Biochemist: What are we starting with?

Structural biologist: The target is a MarR-type helix-turn-helix protein from Katanobacteria, and the binder is a nanobody, numbered sequentially rather than by an antibody scheme. Every structure and effect on binding here is computed, not measured.

Target: MGKTREQSIQMLLEKLACIFRTVASNTEFPFKQNHLNKTQAHILFFVARSKNDIAVKDLAKALKITSGAVTQYLNELVTKGLVKREEDQKDRRILKITLTESTKKHFETFKKVYFSAVCPLFADLADGEINQIAALLGKIRTDF

Starting nanobody: EVQLVESGGGLVQAGGSLRLSCVASGITISNKIMAWYRQPPGNERDWVATITKLGTNYADSVKGRFTVSRDNAKNTLYLQMNSLEPEDTATYYCWDFRYEIWGQGTLVTVSS

The two are predicted to dock like this:
């Protein structure tokens, strides 16, 4: 008669996957001039999203790879002028990772165009409905 | 090599029209995200318009006056600018989302 909890979760996951594919098909991966692989792109976006200082260990944890692998990817990003490293004042063995100023400007340009491309997909939702969906999704744990 | 080359700028009186062109080489622009920006004298670059496979979007300051289009056969992006105002005076740049490259720009001067 009614849907089980498992059936409802399955339907939700299928709709999220469809939305993600639709957004992806209407957008493209940027930074093609820089020849980034997927992991380097993930690092770059992770640093760009972060409100706090990012260390190598934070990236290693987030990407589930070794700190040595993170350091190797970061060397290439630094060489390309996309990120920079600074010593942590509290522990000089820890390097903080930040975007270069030119990369920050590229992200501002990217964000403007990206949202102008994506926003029309949500035109049938009122602002309140968008906020409700975001709040409900926020209850889902992703920190395991 | 990926290049974008803008042209069609010049001096025009307020109320006039211009069409800018951006010829792309080394990439295909059909159905790709492209944008126009402008840099007024002494100011930062401002977003003007975006074109995607789903449609176009415009900055509020140019809505109803500017139209973005493209000619896939010529691999060229256009910006039709009507009802020009002195505030539209700027160097206009096209921009590719994928490669994040700019053209050299084309100067538009709107006299009162």
């Amino acid at each position: 008669m009614g849907k089980t909890r498992e059936q409802s979760i399955q339907m939700l996951l299928e709709k999220l996957a469809c939305i993600f594919r639709t957004v992806a098909s209407n957008t493209e991966f940027p930074f093609k001039q820089n020849h980034l692989n997927k992991t380097q792109a993930h690092i770059l976006f992770f640093v760009a999203r972060s409100k706090n200082d990012i260390a190598v260990k934070d990236l290693a944890k987030a990407l589930k790879i070794t700190s040595g692998a993170v350091t190797q990817y970061l060397n290439e990003l630094v060489t390309k002028g996309l990120v920079k490293r600074e010593e942590d004042q509290k522990d000089r063995r820890i390097l903080k990772i930040t975007l270069t100023e030119s990369t920050k400007k590229h992200f501002e340009t990217f964000k403007k165009v990206y949202f102008s491309a994506v926003c029309p997909l949500f035109a049938d939702l009122a602002d309140g409905e968008i906020n409700q969906i975001a709040a409900l999704l926020g209850k889902i744990r992703t920190d395991f | 090599e990926v290049q974008l080359v803008e042209s069609g700028g010049g001096l025009v009186q307020a109320g006039g029209s211009l069409r800018l062109s951006c010829v792309a080489s080394g990439i295909t622009i059909s159905n790709k995200i492209m944008a126009w920006y402008r840099q007024p004298p002494g100011n930062e670059r401002d977003w003007v318009a975006t074109i995607t496979k789903l449609g176009t979007n415009y900055a509020d300051s140019v809505k109803g006056r500017f139209t973005v289009s493209r000619d896939n056969a010529k691999n060229t992006l256009y910006l039709q600018m009507n009802s020009l105002e002195p505030e539209d005076t700027a160097t206009y740049y096209c921009w590719d989302f994928r490669y994040e490259i700019w053209g050299q720009g084309t100067l538009v001067t709107v006299s009162s």

Biochemist: How does it sit?

Structural biologist: It covers two target segments, S25 to Q33, which includes a loop, and a helical face around T109, V113 and S116. CDR3 runs along the loop and reaches the helix, CDR1 and CDR2 touch both segments, and the binder's framework residues Y37, W47 and W102 rest on the helix.

Biochemist: Take T50D+F97D+R98A+Y99L. Binder T50 hydrogen-bonds to target S116, F97 lies against target E28, P30, F110, V113 and Y114, R98 forms a salt bridge with target E28, and Y99 touches target K32 and Q33. Does this reduce affinity?

Structural biologist: Yes, predicted affinity falls sharply, and no reliable pose emerges. Putting aspartate among largely nonpolar residues could be costly, but the four mutations cannot be separated.

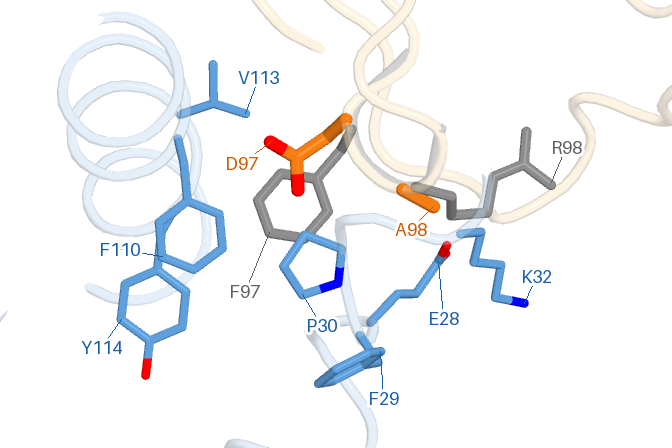
F97D+R98A, laid onto the earlier design's pose near target E28, P30, K32 and F110, with old side chains gray, new ones orange and target residues blue. These views use one predicted model apiece and draw its polar contacts as dashes; only those that persist from model to model count as bonds in the text.

Biochemist: Would F97M alone, replacing the CDR3 ring between the target's loop and helix, strengthen the grip?

Structural biologist: Yes, it strengthens predicted binding and becomes the template. Methionine keeps target E28, F110, V113 and Y114 but loses P30, while binder I33 gains target E28 and binder E100 gains target H106. A flexible hydrophobic chain may let its neighbors settle more closely.

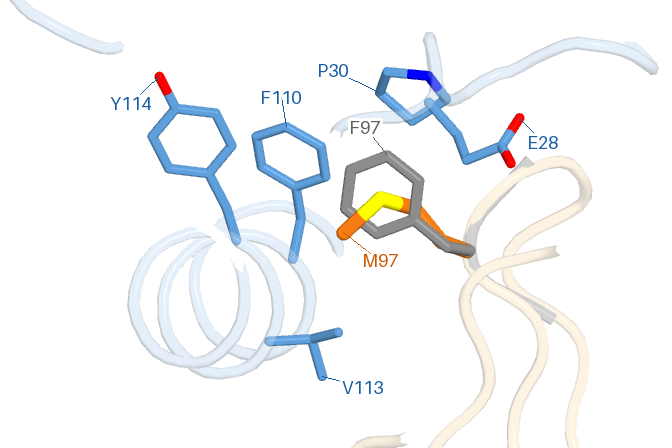
F97M among target E28, P30, F110, V113 and Y114.

Biochemist: Next is K53S+N57F+M97F+R98S. In CDR2, K53 and N57 bond to the backbone of target S25 and S116, respectively. M97 sits in that hydrophobic patch, and R98 lies against target E28 and K32. Stronger or weaker?

Structural biologist: Much weaker, by prediction. Binder S53 bonds to target N26 instead, F57 touches target S116 and P120 without the backbone bond, and S98 bonds to target E28. The returning phenylalanine may undo the earlier gain, though any of the four could contribute.

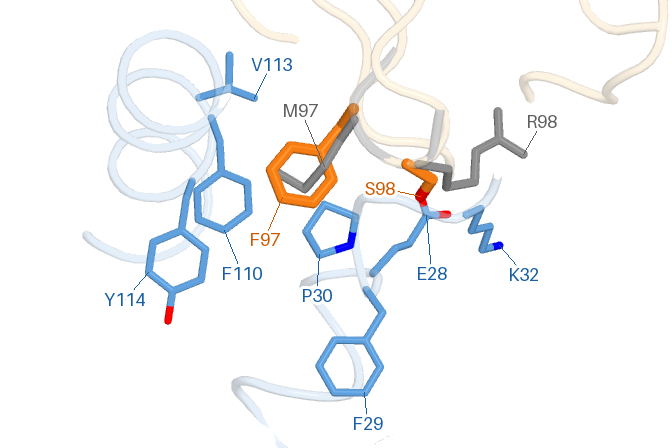
R98S+M97F beside target E28, K32, F110, V113 and Y114.

Biochemist: T50K replaces the CDR2 threonine bonded to target S116. Would it be worth keeping?

Structural biologist: No, modelled binding declines steeply, with no dependable pose. A long, charged side chain probably cannot fit where threonine meets the helix.

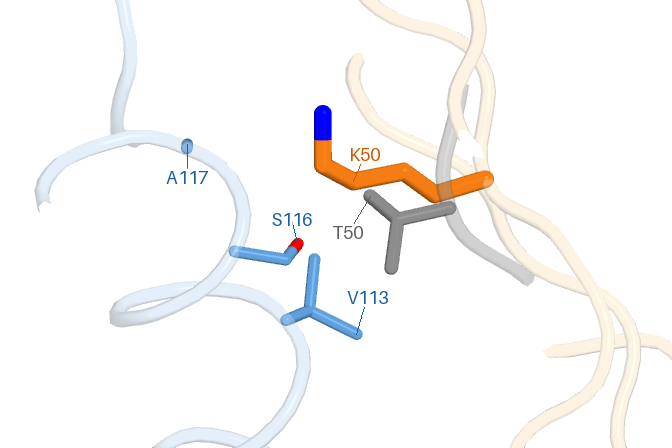
T50K near target V113, S116 and A117.

Biochemist: Would K53R, changing the lysine bonded to the backbone of target S25, compromise the hold?

Structural biologist: Unlikely; the predicted hold stays about the same, so the template keeps lysine. Arginine also bonds to target S25, and one long, basic donor seems to serve as well as the other.

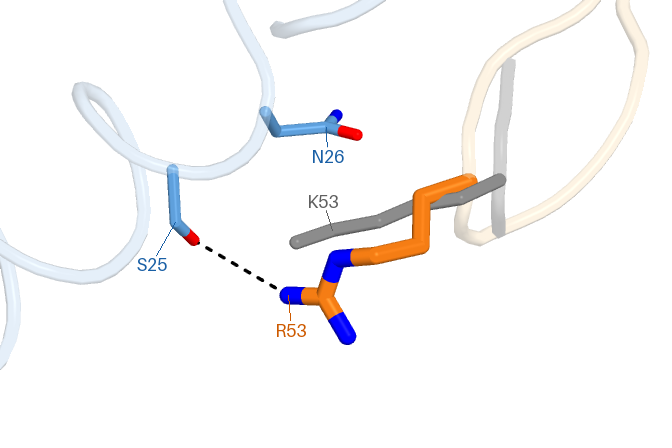
K53R beside target S25 and N26.

Biochemist: Does T50P, removing the hydroxyl that bonds to target S116, reduce affinity?

Structural biologist: Yes, computed affinity drops greatly. Proline touches target V113 and S116 but cannot make that bond, and binder W47 and N57 lose interactions with S116 too. Being small is apparently not enough here, and proline may also distort the strand.

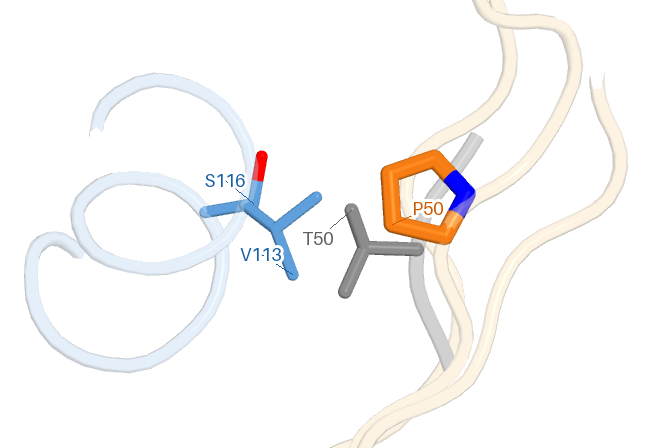
P50 of the T50P variant against target V113 and S116.

Biochemist: Consider N31R+T50W+W95L+Y99H. Binder N31 grazes target E28, T50 bonds to target S116, W95 covers target T109, F110 and V113, and Y99 meets target K32 and Q33. Would this strengthen the grip?

Structural biologist: No, the predicted grip is far weaker, and the binder finds no convincing placement. Tryptophan at 50 plausibly crowds the helix while leucine at 95 covers less of it, but neither is isolated.

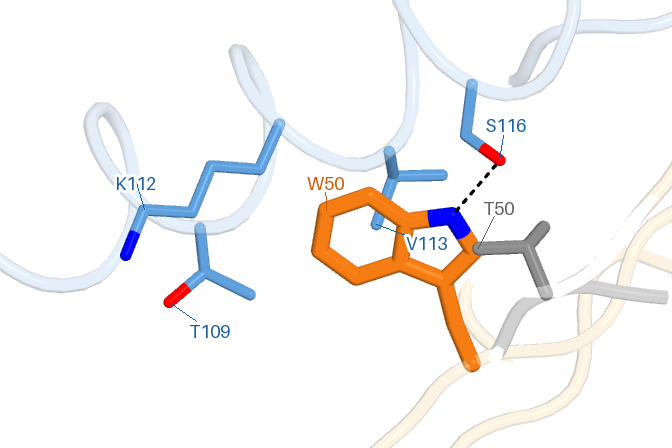
T50W near target T109, K112, V113 and S116.

Biochemist: What about I33L+A35M+L54I+N57L? In CDR1, I33 touches target T27 and E28, and A35 touches target V113. In CDR2, L54 rests on target N26 and N57 bonds to target S116. Stronger or weaker?

Structural biologist: Far weaker in the prediction, without a trustworthy pose. Methionine may be too large at 35, and leucine at 57 has no side-chain hydrogen bond to offer. The blame could be shared.

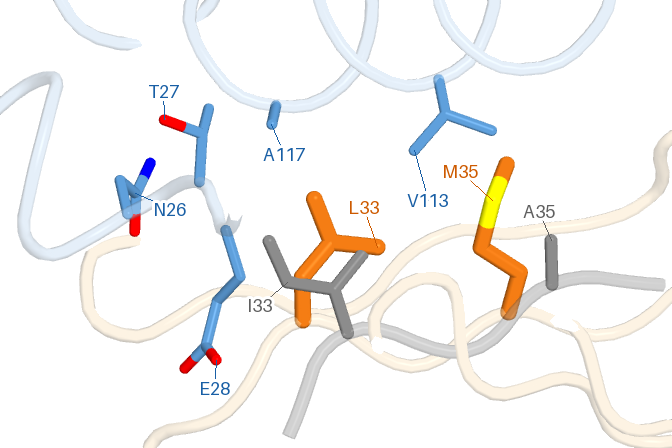
I33L+A35M near target N26, T27, E28 and V113.

Biochemist: Now N31G+K53R+L54T+E100N. Binder N31 skims target E28, K53 bonds to target S25, L54 leans on target N26, and E100 in CDR3 touches target P30 and bonds to F31 and H106. Worth keeping?

Structural biologist: Yes, predicted binding improves, and all four enter the template. Binder T54 now hydrogen-bonds to target N26, a polar partner for an amide. N100 keeps only target H106, R53 bonds to target S25, and G31 remains marginal. Binder M97 trades target Y114 for P30. K53R alone changed little, which points toward the others without singling one out.

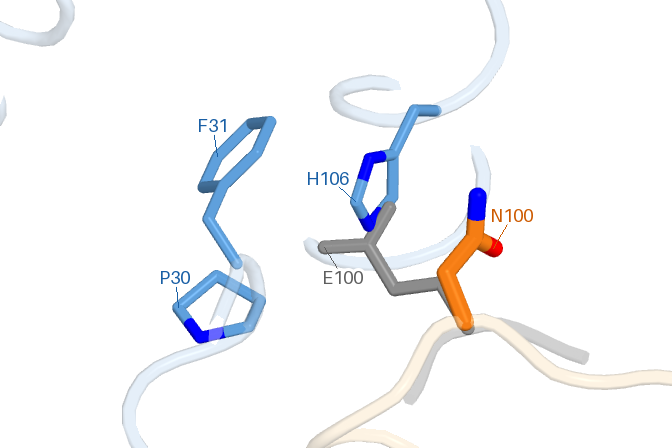
E100N near target P30, F31 and H106.

Biochemist: Binder I33 now lies against target N26, T27 and E28. Would I33T compromise the hold?

Structural biologist: Unlikely; the hold is predicted to tighten, and this becomes the template. Threonine bonds to the backbone of target N26, and its own backbone bonds to target E28. Binder K32, T52 and R53 gain contacts along the same stretch. A smaller branched residue with a hydroxyl seems to suit this polar edge.

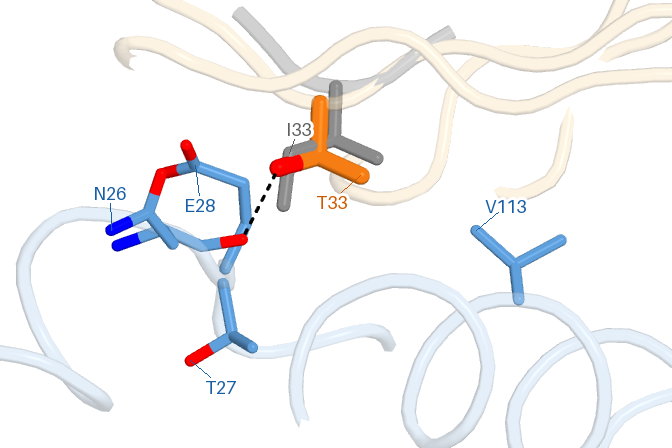
I33T beside target N26, T27, E28 and V113.

Biochemist: Does Y99R, replacing the CDR3 ring against target K32 and Q33, reduce affinity?

Structural biologist: Yes, expected affinity plunges, and the pose becomes uncertain. Losing the ring may be the cost, perhaps compounded by a positive charge near the target's lysine.

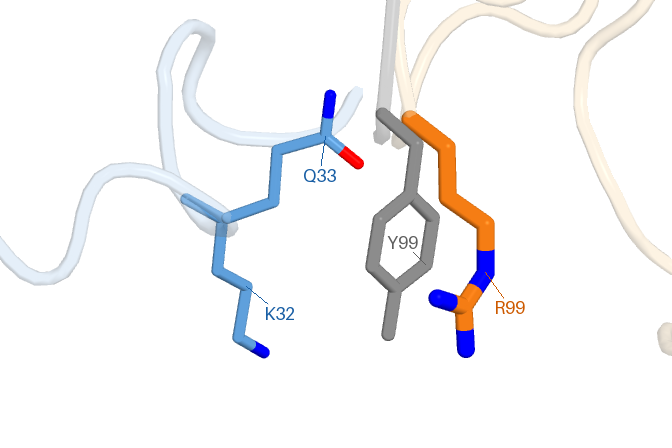
Y99R near target K32 and Q33.

Biochemist: Would Y99L, an uncharged replacement facing the same two target residues, strengthen the grip?

Structural biologist: No, the modelled grip weakens greatly. Leucine touches target Q33 and bonds to it through the backbone, but loses target K32. Binder K32, T33 and R53 also lose contacts. Hydrophobicity alone apparently cannot replace the tyrosine.

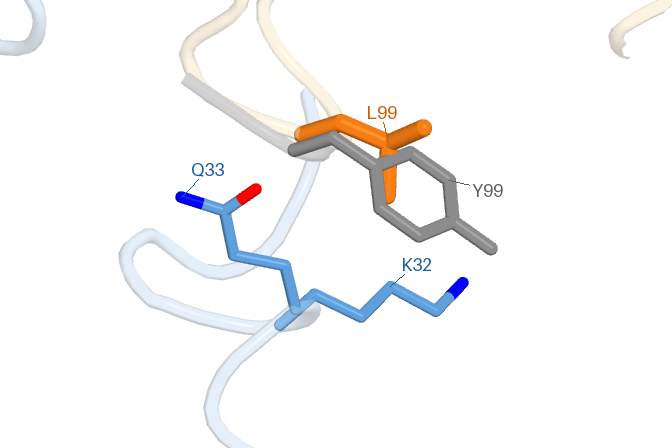
Y99L beside target K32 and Q33.

Biochemist: And if Y99N puts a small amide where that ring meets target K32 and Q33, stronger or weaker?

Structural biologist: Much weaker, as computed. Asparagine makes only a backbone bond to target Q33, and CDR1 loses contacts with target E28 and V113. Together, these substitutions suggest that tyrosine's broad ring helps seat the whole binder.

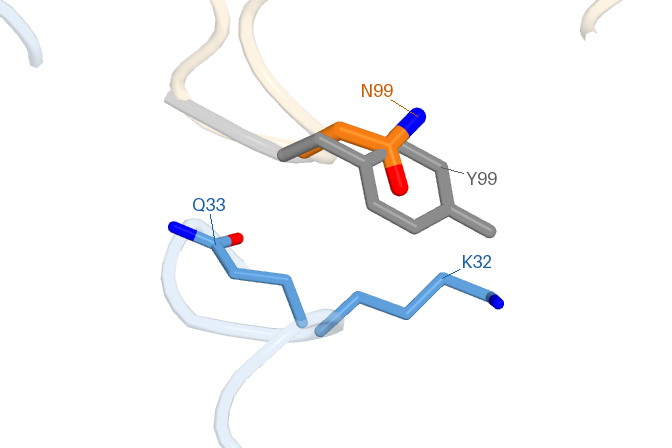
Y99N beside target K32 and Q33.

Biochemist: Take R53K+M97F+R98A+N100D. Binder R53 bonds to target S25, M97 bridges the target's loop and helix, R98 lies along target E28 and K32, and N100 bonds to target H106. Worth adopting?

Structural biologist: No, predicted binding declines severely, leaving no credible pose. Phenylalanine was already less favored at 97, and alanine removes most of the side chain at 98, but their individual effects are unresolved.

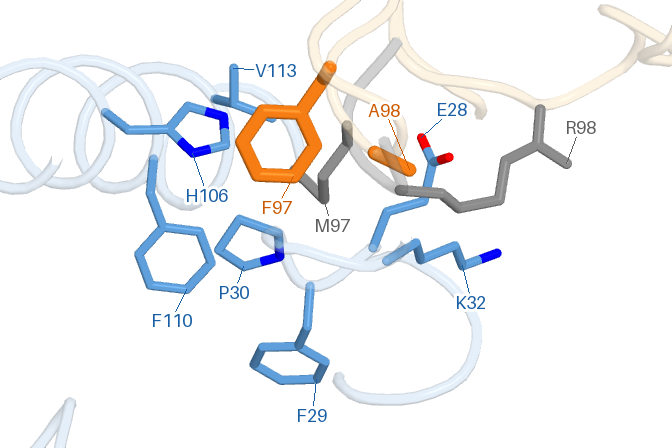
M97F+R98A near target E28, P30, K32, F110 and V113.

Biochemist: T50H+T52V+T54A+G55A all fall in CDR2. T50 bonds to target S116, T52 and T54 bond to target N26, and G55 brushes it. Would they compromise the hold?

Structural biologist: Yes, the predicted hold suffers greatly. Binder H50 touches target V113 and S116 without a hydrogen bond, V52 merely rests on target N26, and neither alanine makes a lasting contact. Removing the hydroxyls together probably undoes this polar network.

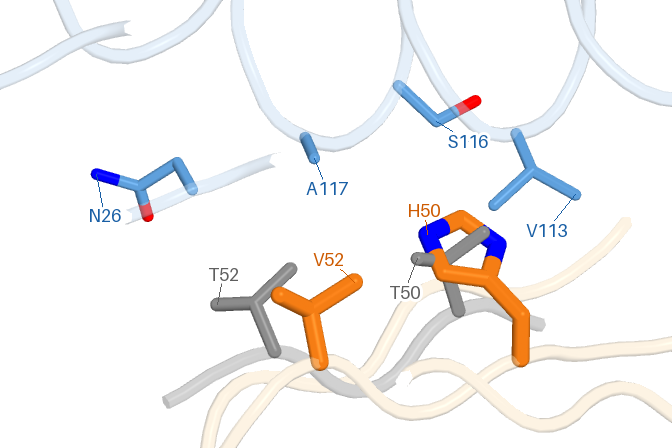
T50H+T52V near target N26, V113, S116 and A117.

Biochemist: Does A35I, enlarging the alanine against target V113, reduce affinity?

Structural biologist: Yes, computed affinity falls a long way, with no settled pose. There seems to be little room here, which also fits the variant containing A35M.

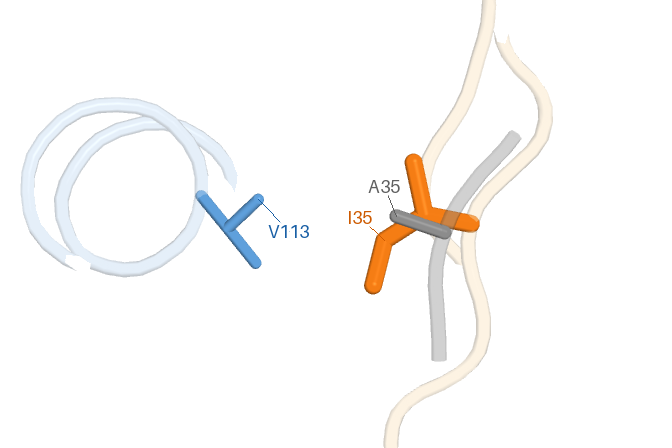
A35I near target V113.

Biochemist: Consider T33Q+R53N+N57V+Y99W. Binder T33 bonds to target N26 and E28, R53 to target S25, and N57 to target S116, while Y99 touches target K32 and Q33. Would this strengthen the grip?

Structural biologist: No, the predicted grip is far weaker. Binder Q33 bonds to the backbone of target E28 and V113 rather than N26, N53 has no stable partner, and V57 loses the hydrogen bond. W99 retains tyrosine's partners, so the lost polar anchors may matter more, though tryptophan is not tested alone.

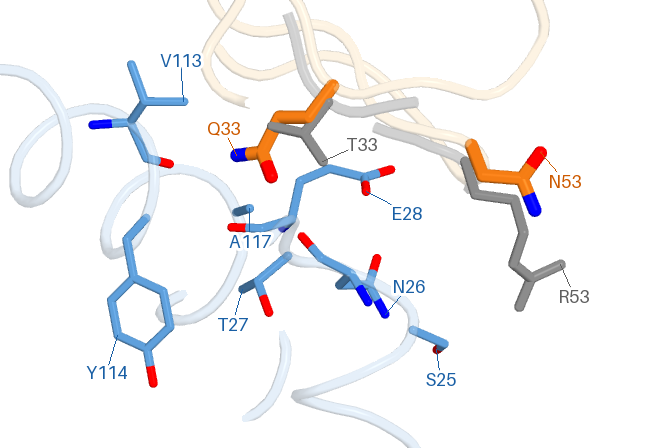
T33Q+R53N near target S25, N26, E28 and V113.

Biochemist: Which design comes out best?

Structural biologist: The template carrying N31G+I33T+K53R+L54T+F97M+E100N. It is predicted to bind far better than the start, with a confidently modelled interface.

Final nanobody: EVQLVESGGGLVQAGGSLRLSCVASGITISGKTMAWYRQPPGNERDWVATITRTGTNYADSVKGRFTVSRDNAKNTLYLQMNSLEPEDTATYYCWDMRYNIWGQGTLVTVSS

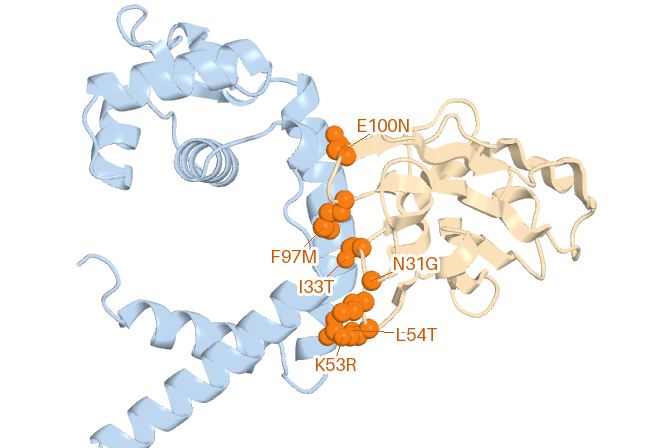
The whole final complex, with the target pale blue, the binder pale orange and side chains that differ from the start as orange spheres.

Biochemist: So what does this target want?

Structural biologist: The predictions favor a flexible hydrophobic residue at binder position 97, where methionine spans the target's loop and F110, V113 and Y114. Along the target's helix, they favor a small A35 and the hydroxyl of T50, accompanied by binder N57 and the aromatic Y37, W47 and W95. Near target S25 to E28, they favor polar partners: threonine at binder 33, probably also at 52 and 54, and lysine or arginine at 53. Binder Y99 suits target K32 and Q33, while the case for binder R98 and N100 rests on combined mutations. They argue against added bulk at 35 or 50, proline at 50, nonaromatic replacements at 99, and stripping CDR2 of its hydrogen bonds.